# Nanobody design review: bacterial acylphosphatase

The target was a bacterial acylphosphatase.

Target sequence: MNARAVREYALIEGEVQGVGFRWFVRSCALRFSLTGWVRNRCDGAVELEAQGEPAALEAFFELVREGPRFAEVRSLTRRRVGIESGYHFEIVF

Starting nanobody, numbered sequentially rather than by an antibody scheme: QLQLVESGGGLVQAGGSMRLSCAASRNYPISAAGWHRQAPGKQRELVAVITAVGTGAADSVKGRFTISRDNTKNTVYLQMNSLKVEDTAVYYCEAVIRAFDQAYWGQGTQVTVSS

Predicted structure:
Amino acid sequence: MNARAVREYALIEGEVQGVGFRWFVRSCALRFSLTGWVRNRCDGAVELEAQGEPAALEAFFELVREGPRFAEVRSLTRRRVGIESGYHFEIVF
Amino acid sequence: QLQLVESGGGLVQAGGSMRLSCAASRNYPISAAGWHRQAPGKQRELVAVITAVGTGAADSVKGRFTISRDNTKNTVYLQMNSLKVEDTAVYYCEAVIRAFDQAYWGQGTQVTVSS
């Protein structure tokens, strides 16, 4: 049981769709043992929820803010949300 | 497995021009791409990029190399002009396949510029 896990919603704006961003996010999440999901929004942003240890989430978001090679992250906002059960980090289409 | 295929490399005299091409082994749309190069004994470096909003080039090749694409052929190009001996390298294509939102790499094509 991981009593210290937290879950966050994040909205990422910029040049973030069509640039491998969702695959990049999933790869980072797996590296840090996070669960959750990532998807494209119709307004051009990417949104995600990620759950795990607070220190892992901070490291994860440091990488997400940098983004993959073809991306430009202009804004990343985060907020706490409720814990959910789950074992995977999935790209939602 | 899905692979990008580079073509157009070879031997060229300094001052010359060469065009490299990159496409998926199947005809998949490309949403973003870049060309990298690696000279012997050096680190791989990004030399040009193309995205939905524009293009860019590294300072070392700016004005000489132009990246472009033909969306009807799902092919990305690197036009290299005014070639120098120091441009000698293996050139690699990196491209995001739209359907998977995932970057793939080619196996590289040798460009050799002779003096």

Every structure and change in binding described here was predicted by computation, and none was measured.

## 1. S31→R

In the starting design, which served as the baseline, S31 in the binder's CDR1 lay against target G18 and hydrogen-bonded to its backbone. The predicted effect of S31→R on binding, judged against the baseline, was a large reduction. The variant could not be placed reliably on the target. Serine can approach a backbone closely, and the much longer arginine probably lacked room to do so.

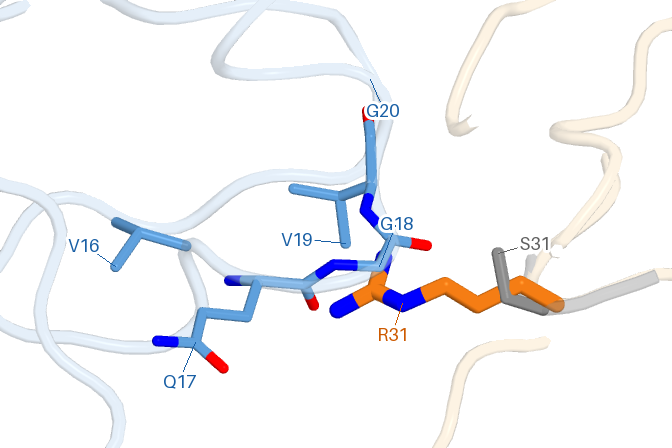
S31→R laid onto the baseline pose near target Q17, G18 and V19, with the old side chain gray, the new one orange and target residues blue. Dashes in these pictures mark polar contacts in a single prediction; a bond that most other predictions lack is treated as absent in the text.

## 2. V96→H

V96 in the binder's CDR3 rested against target V19, G20 and F70. In the V96→H variant, predicted recognition of the target was far poorer than in the baseline. No dependable binding geometry emerged. A larger, more polar ring was likely a poor match for the nonpolar patch that valine had covered.

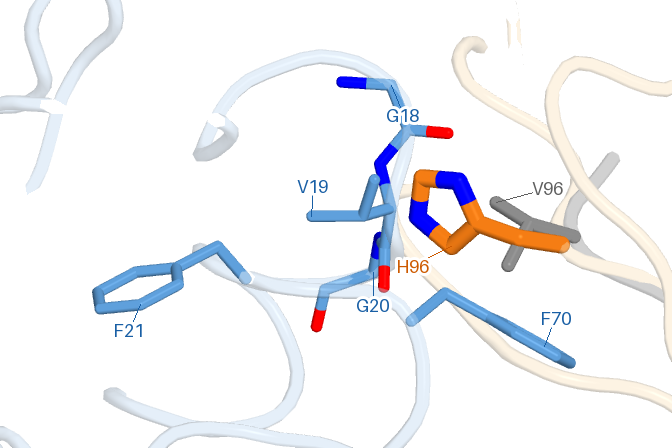
V96→H overlaid on the baseline pose, beside target V19, G20 and F70.

## 3. T51→Y

T51 in the binder's CDR2 only grazed target F70. Within this binding loop, T51→Y was predicted to strongly disfavor binding. The modelled complex was too uncertain for its contacts to supply a reason. Although two aromatic rings can pack well together, the rigid tyrosine may not have fitted beside target F70.

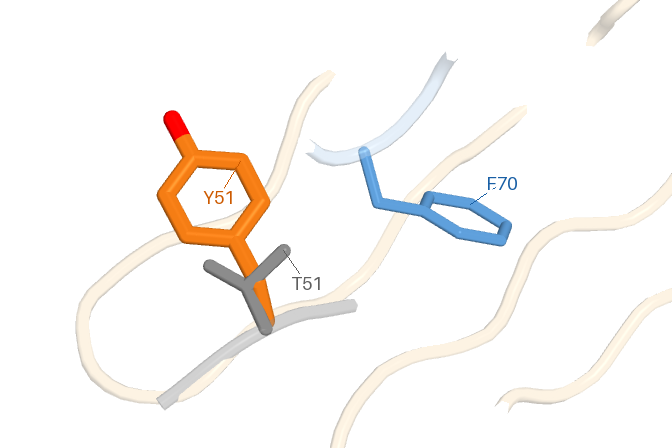
T51→Y shown with target F70.

## 4. G34→Y/D101→T

Binder G34, in CDR1, made marginal contact with target F70. Binder D101, in CDR3, hydrogen-bonded to the backbone of target V19, G20, F21 and R22, lay against G20 and R22, and formed a salt bridge with R22. The computed binding outlook for G34→Y/D101→T was strongly negative relative to the baseline.

The variant had no well-defined placement. Threonine removed the charge at position 101 while tyrosine added bulk where there had been no side chain, and either could have been responsible.

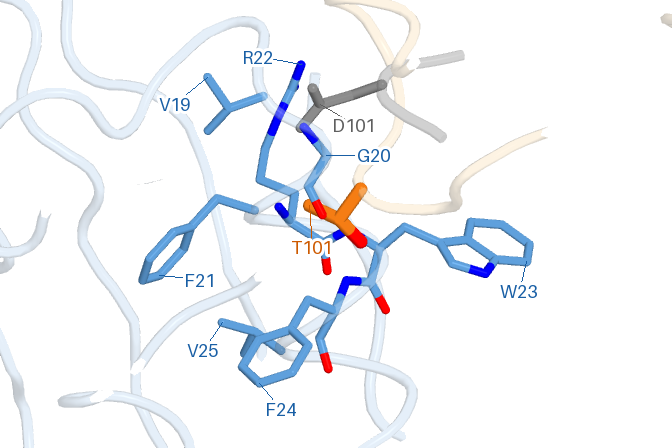
D101→T overlaid on the baseline pose, with target V19 through V25.

## 5. S31→K

This design returned to binder S31, the hydrogen-bond partner of the target's G18 backbone. Introducing S31→K sharply decreased predicted affinity from the baseline, and the binder's orientation became uncertain. Lysine and arginine had now fared alike, which suggested that long, positive side chains did not suit this site, although size and charge were not separated.

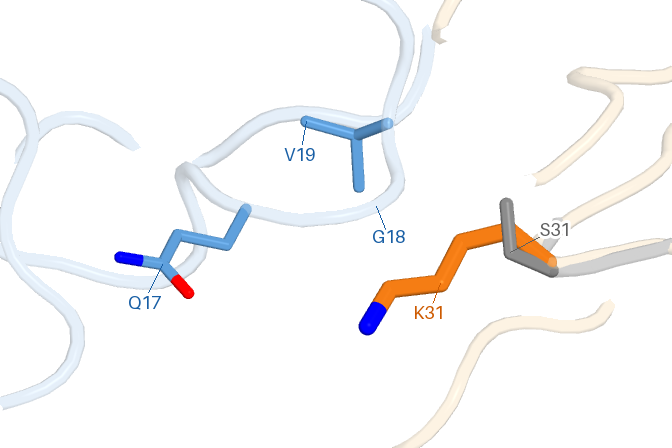
S31→K superimposed on the baseline pose, near target Q17, G18 and V19.

## 6. D101→L

Binder D101 engaged both the target backbone from V19 to R22 and the charge of R22. On this prediction, D101→L would make binding much weaker than the baseline's. No reliable complex was obtained. Leucine resembles aspartate in shape, but its side chain can form neither hydrogen bonds nor a salt bridge, so the missing carboxylate was the likely cause.

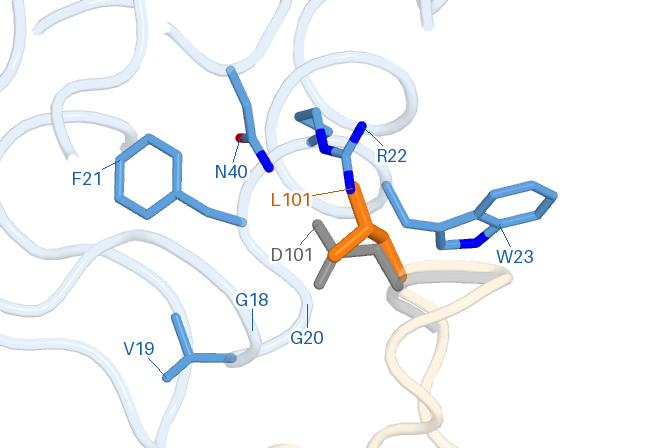
D101→L laid onto the baseline pose, with target G18 through W23 and N40.

## 7. D101→Y/Q102→Y

Next to binder D101 and its polar contacts with target V19 to R22, binder Q102 leaned on target W23. Judged against the baseline, the modelled effect of D101→Y/Q102→Y was a large reduction in binding. The variant's position on the target was unresolved. Losing the carboxylate may have been enough, so the result said little about tyrosine at position 102.

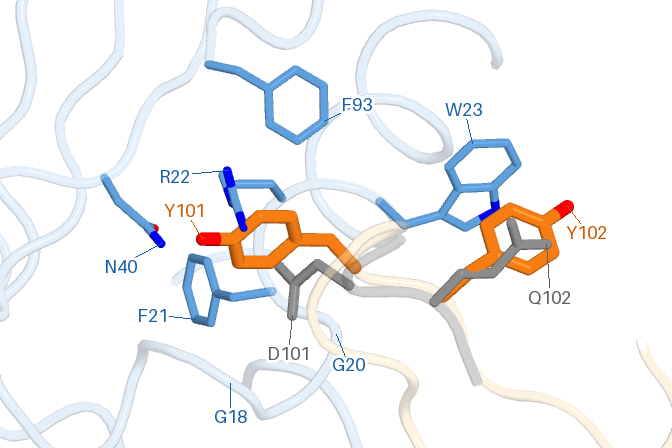
D101→Y/Q102→Y overlaid on the baseline pose, near target G20, R22, W23 and F93.

## 8. E94→D/D101→N

E94 in the binder's CDR3 touched target R69 and F70 and formed a salt bridge with R69, much as binder D101 did with target R22. In the E94→D/D101→N variant, computed recognition of the target fell far below the baseline's, with no trustworthy arrangement of the two chains.

Both substitutions were conservative: one shortened an acid and the other turned an acid into a neutral amide. Reach at position 94, charge at position 101, or both appeared to matter.

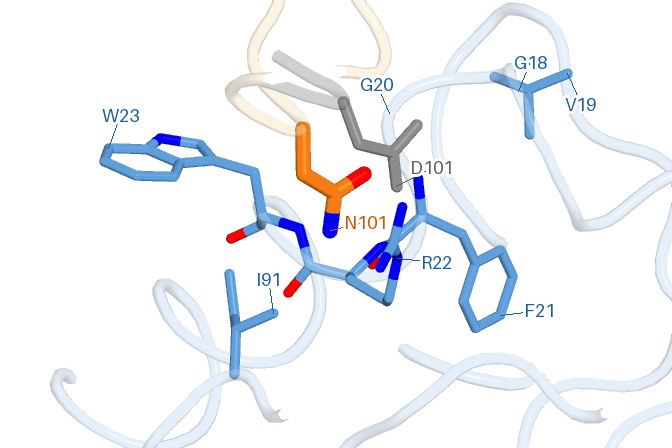
D101→N superimposed on the baseline pose, with target G18 through W23 and I91.

## 9. A33→G/V53→D

Binder A33, in CDR1, brushed target F70, and binder V53, in CDR2, sat against target E15. Together, A33→G/V53→D were predicted to disfavor binding compared with the baseline. The new contacts could not be assigned with confidence. Aspartate may have repelled target E15, or glycine may have loosened CDR1.

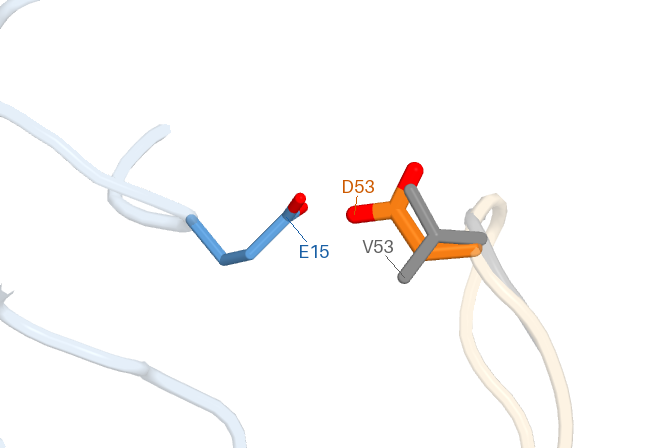
V53→D laid onto the baseline pose, beside target E15.

## 10. A33→Y/G34→I

Binder A33 and G34 each made only glancing contact with target F70. For A33→Y/G34→I, the predicted binding outlook was far worse than the baseline's. No convincing placement was found. Light contact need not mean spare room, and one or both larger side chains probably crowded target F70 or the binder's own neighboring residues.

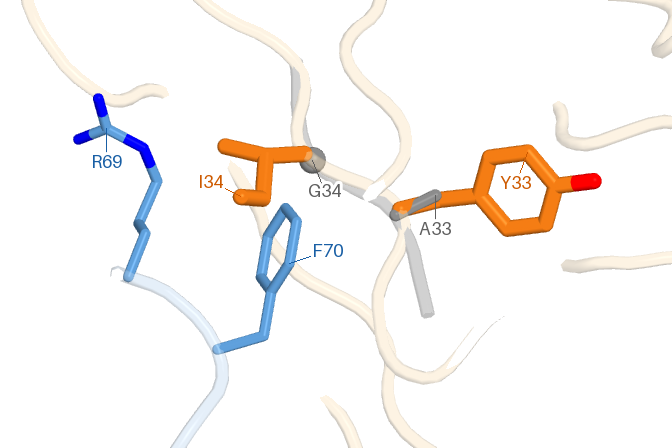
A33→Y/G34→I overlaid on the baseline pose, with target R69 and F70.

## 11. T51→R

Binder T51 sat at the edge of contact with target F70. Introducing T51→R increased predicted affinity over the baseline, and this design became the new baseline.

Binder R51 lay against target F70 and hydrogen-bonded to its backbone. Unlike tyrosine, arginine has a slender, flexible stem ending in hydrogen-bond donors, which plausibly let it pass alongside the ring and reach the backbone.

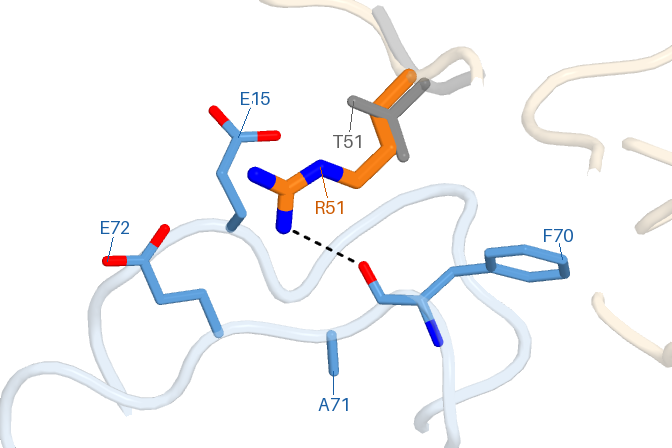
T51→R shown with target E15, F70, A71 and E72.

## 12. V53→R/R98→K

Binder V53 contacted target E15, whereas R98 in the binder's CDR3 had no consistent partner on the target. On this prediction, V53→R/R98→K would make binding stronger than the baseline's. Both substitutions were carried forward alongside T51→R.

Binder R53 lay against target E15, made a backbone hydrogen bond to it, and formed salt bridges with target E15 and E72. Target E15 also gained contact with binder R51 and a hydrogen bond from the backbone of binder A52. Binder K98 still had no regular partner. Positive charge facing the target's acids was therefore the likelier explanation, but neither substitution was tested alone.

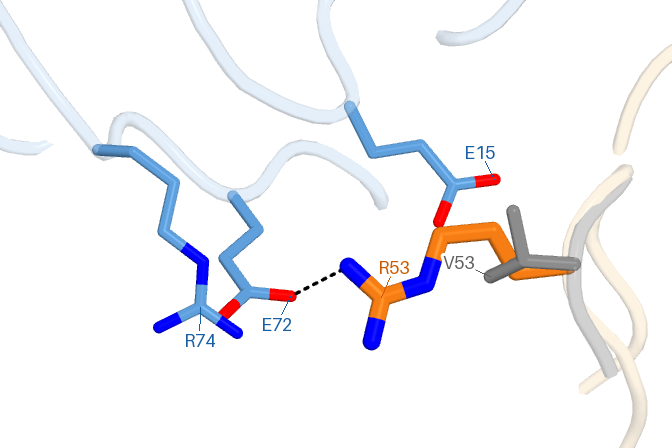
V53→R shown with target E15, E72 and R74.

## 13. A52→Y/D101→Y

In the updated baseline, the backbone of binder A52 bonded to target E15. Binder D101 held the backbone of target G20, F21 and R22 and kept its salt bridge with R22. The predicted effect of A52→Y/D101→Y was a large loss of binding against that baseline.

The complex was poorly defined. Removing the aspartate again offered a plausible cause, leaving the contribution of tyrosine at position 52 unknown.

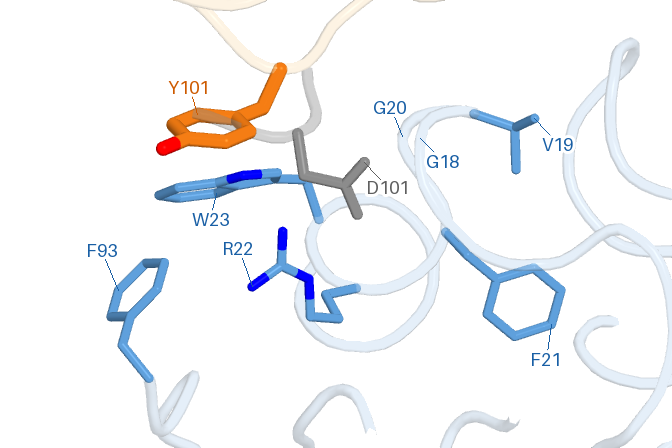
D101→Y shown with target G18 through W23 and F93.

## 14. D101→L

Binder D101, bonded to target G20, F21 and R22, was again replaced by leucine, now with the CDR2 arginines present. In the D101→L variant, predicted recognition of the target was poorer than in the baseline.

Binder L101 settled against target R22, I91 and F93 without the aspartate's polar bonds, and a baseline salt bridge between binder R51 and target E15 was also lost. The penalty was milder than in design 6, perhaps because the altered CDR2 helped hold the binder in place. Even so, nonpolar contact apparently could not replace the carboxylate.

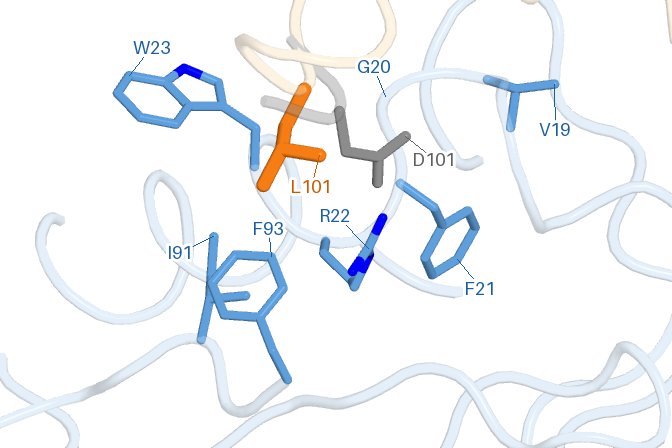
D101→L shown with nearby target residues, including R22, I91 and F93.

## 15. R51→Y

Binder R51 touched both target E15 and F70, forming a salt bridge with the former and a hydrogen bond to the backbone of the latter. At this part of the interface, R51→Y was computed to heavily disfavor binding relative to the baseline. The variant could not be positioned with any certainty. Tyrosine had now fared worse than both threonine and arginine, suggesting that arginine's advantage came from flexibility and polar chemistry more than size.

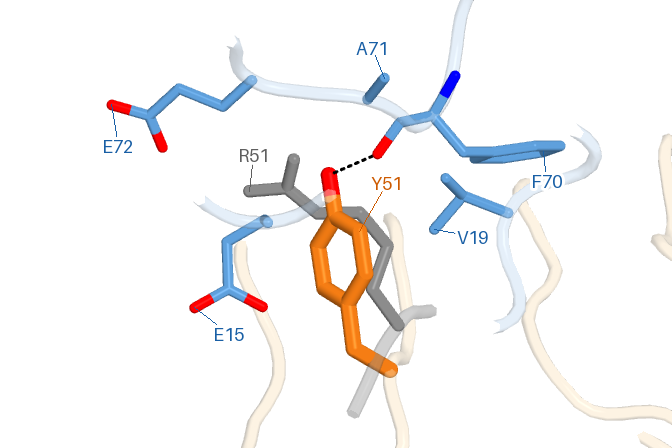
R51→Y shown with target E15, V19, F70, A71 and E72.

## 16. F100→M

F100 in the binder's CDR3 only skimmed target F93. The predicted binding outlook for F100→M was negative against the baseline.

Binder M100 made no lasting target contact, and neighboring D101 lost its hydrogen bond to the backbone of target F21. The phenylalanine may have helped indirectly, by shaping the loop that presented the aspartate.

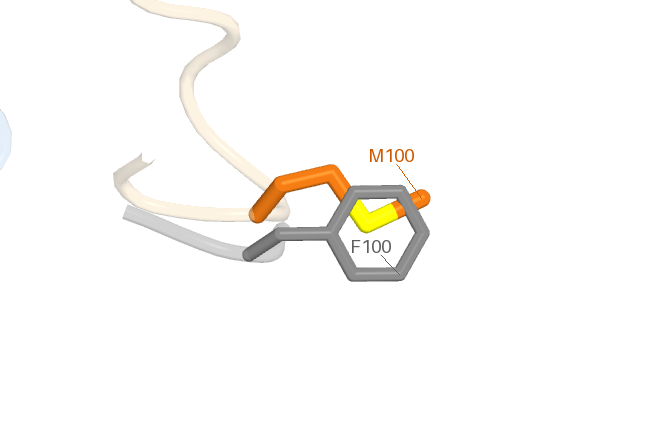
F100→M, with no target residue close enough to be drawn.

## 17. E94→A

Binder E94 lay against target R69 and F70 and paired with the charge of R69. Introducing E94→A greatly decreased modelled affinity from the baseline.

Binder A94 still touched target F70, but the salt bridge was gone. Binder R51 lost its salt bridge with target E15 and its packing against F70, and binder A52 lost its hydrogen bond to target E15. New contacts, from binder H36 to target F70 and binder W105 to target R69, did not compensate. The glutamate's pairing with target R69 thus seemed to help align the wider interface.

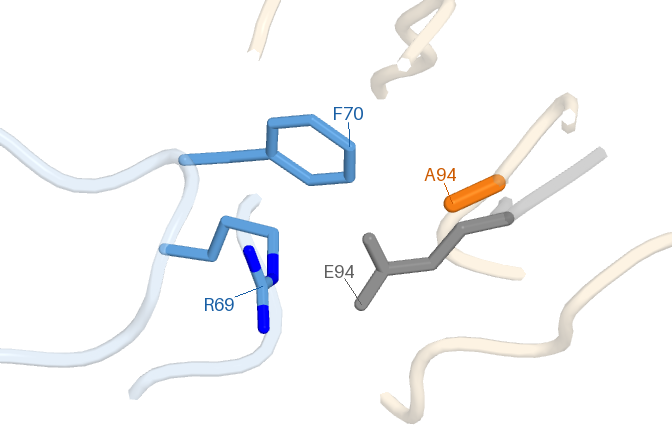
E94→A shown with target R69 and F70.

## 18. Q102→R

Binder Q102 rested on target W23. On this prediction, Q102→R would make binding much stronger than the baseline's, and the substitution was kept.

Binder R102 rested on the same tryptophan and gained no new partner, so the contacts did not explain the size of the gain. A cation–π interaction between arginine and the indole ring was one possibility.

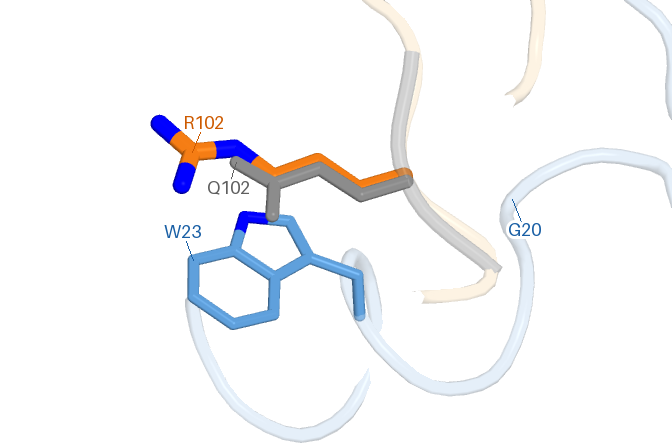
Q102→R shown with target G20 and W23.

## The best design and what the target favored

The best design carried T51→R/V53→R/R98→K/Q102→R. It was predicted to bind far better than the start, and its interface was modelled with confidence.

Final sequence: QLQLVESGGGLVQAGGSMRLSCAASRNYPISAAGWHRQAPGKQRELVAVIRARGTGAADSVKGRFTISRDNTKNTVYLQMNSLKVEDTAVYYCEAVIKAFDRAYWGQGTQVTVSS

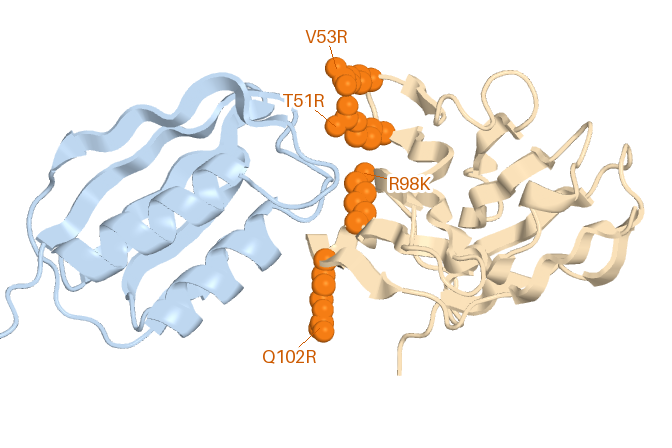
The whole final complex, with the target pale blue, the binder pale orange and the side chains of T51→R/V53→R/R98→K/Q102→R as orange spheres.

The predictions favored two acidic anchors in the binder's CDR3. D101 met the backbone of target G20 to R22, where a loop entered a helix, and paired with R22, while binder E94 paired with target R69. Every design that altered either anchor lost predicted affinity.

They also favored arginine at binder position 51, spanning target E15 and F70, and at position 102, against target W23. Arginine at binder position 53, facing target E15, was less firmly supported, because it arrived together with R98→K. In the final model it kept its backbone hydrogen bond but lacked the earlier salt bridges and lay near the like charge of target R74.

Elsewhere, the preferred designs kept a small, polar S31 against target G18, retained F100 beside the binder's aspartate, and surrounded target F70 with the compact nonpolar side chains of binder A32, V49 and V96. The predictions argued against long positive side chains at binder position 31, tyrosine at 51, histidine at 96 and methionine at 100. On the weaker evidence of paired substitutions, they also discouraged added bulk at 33 and 34 and an acid at 53.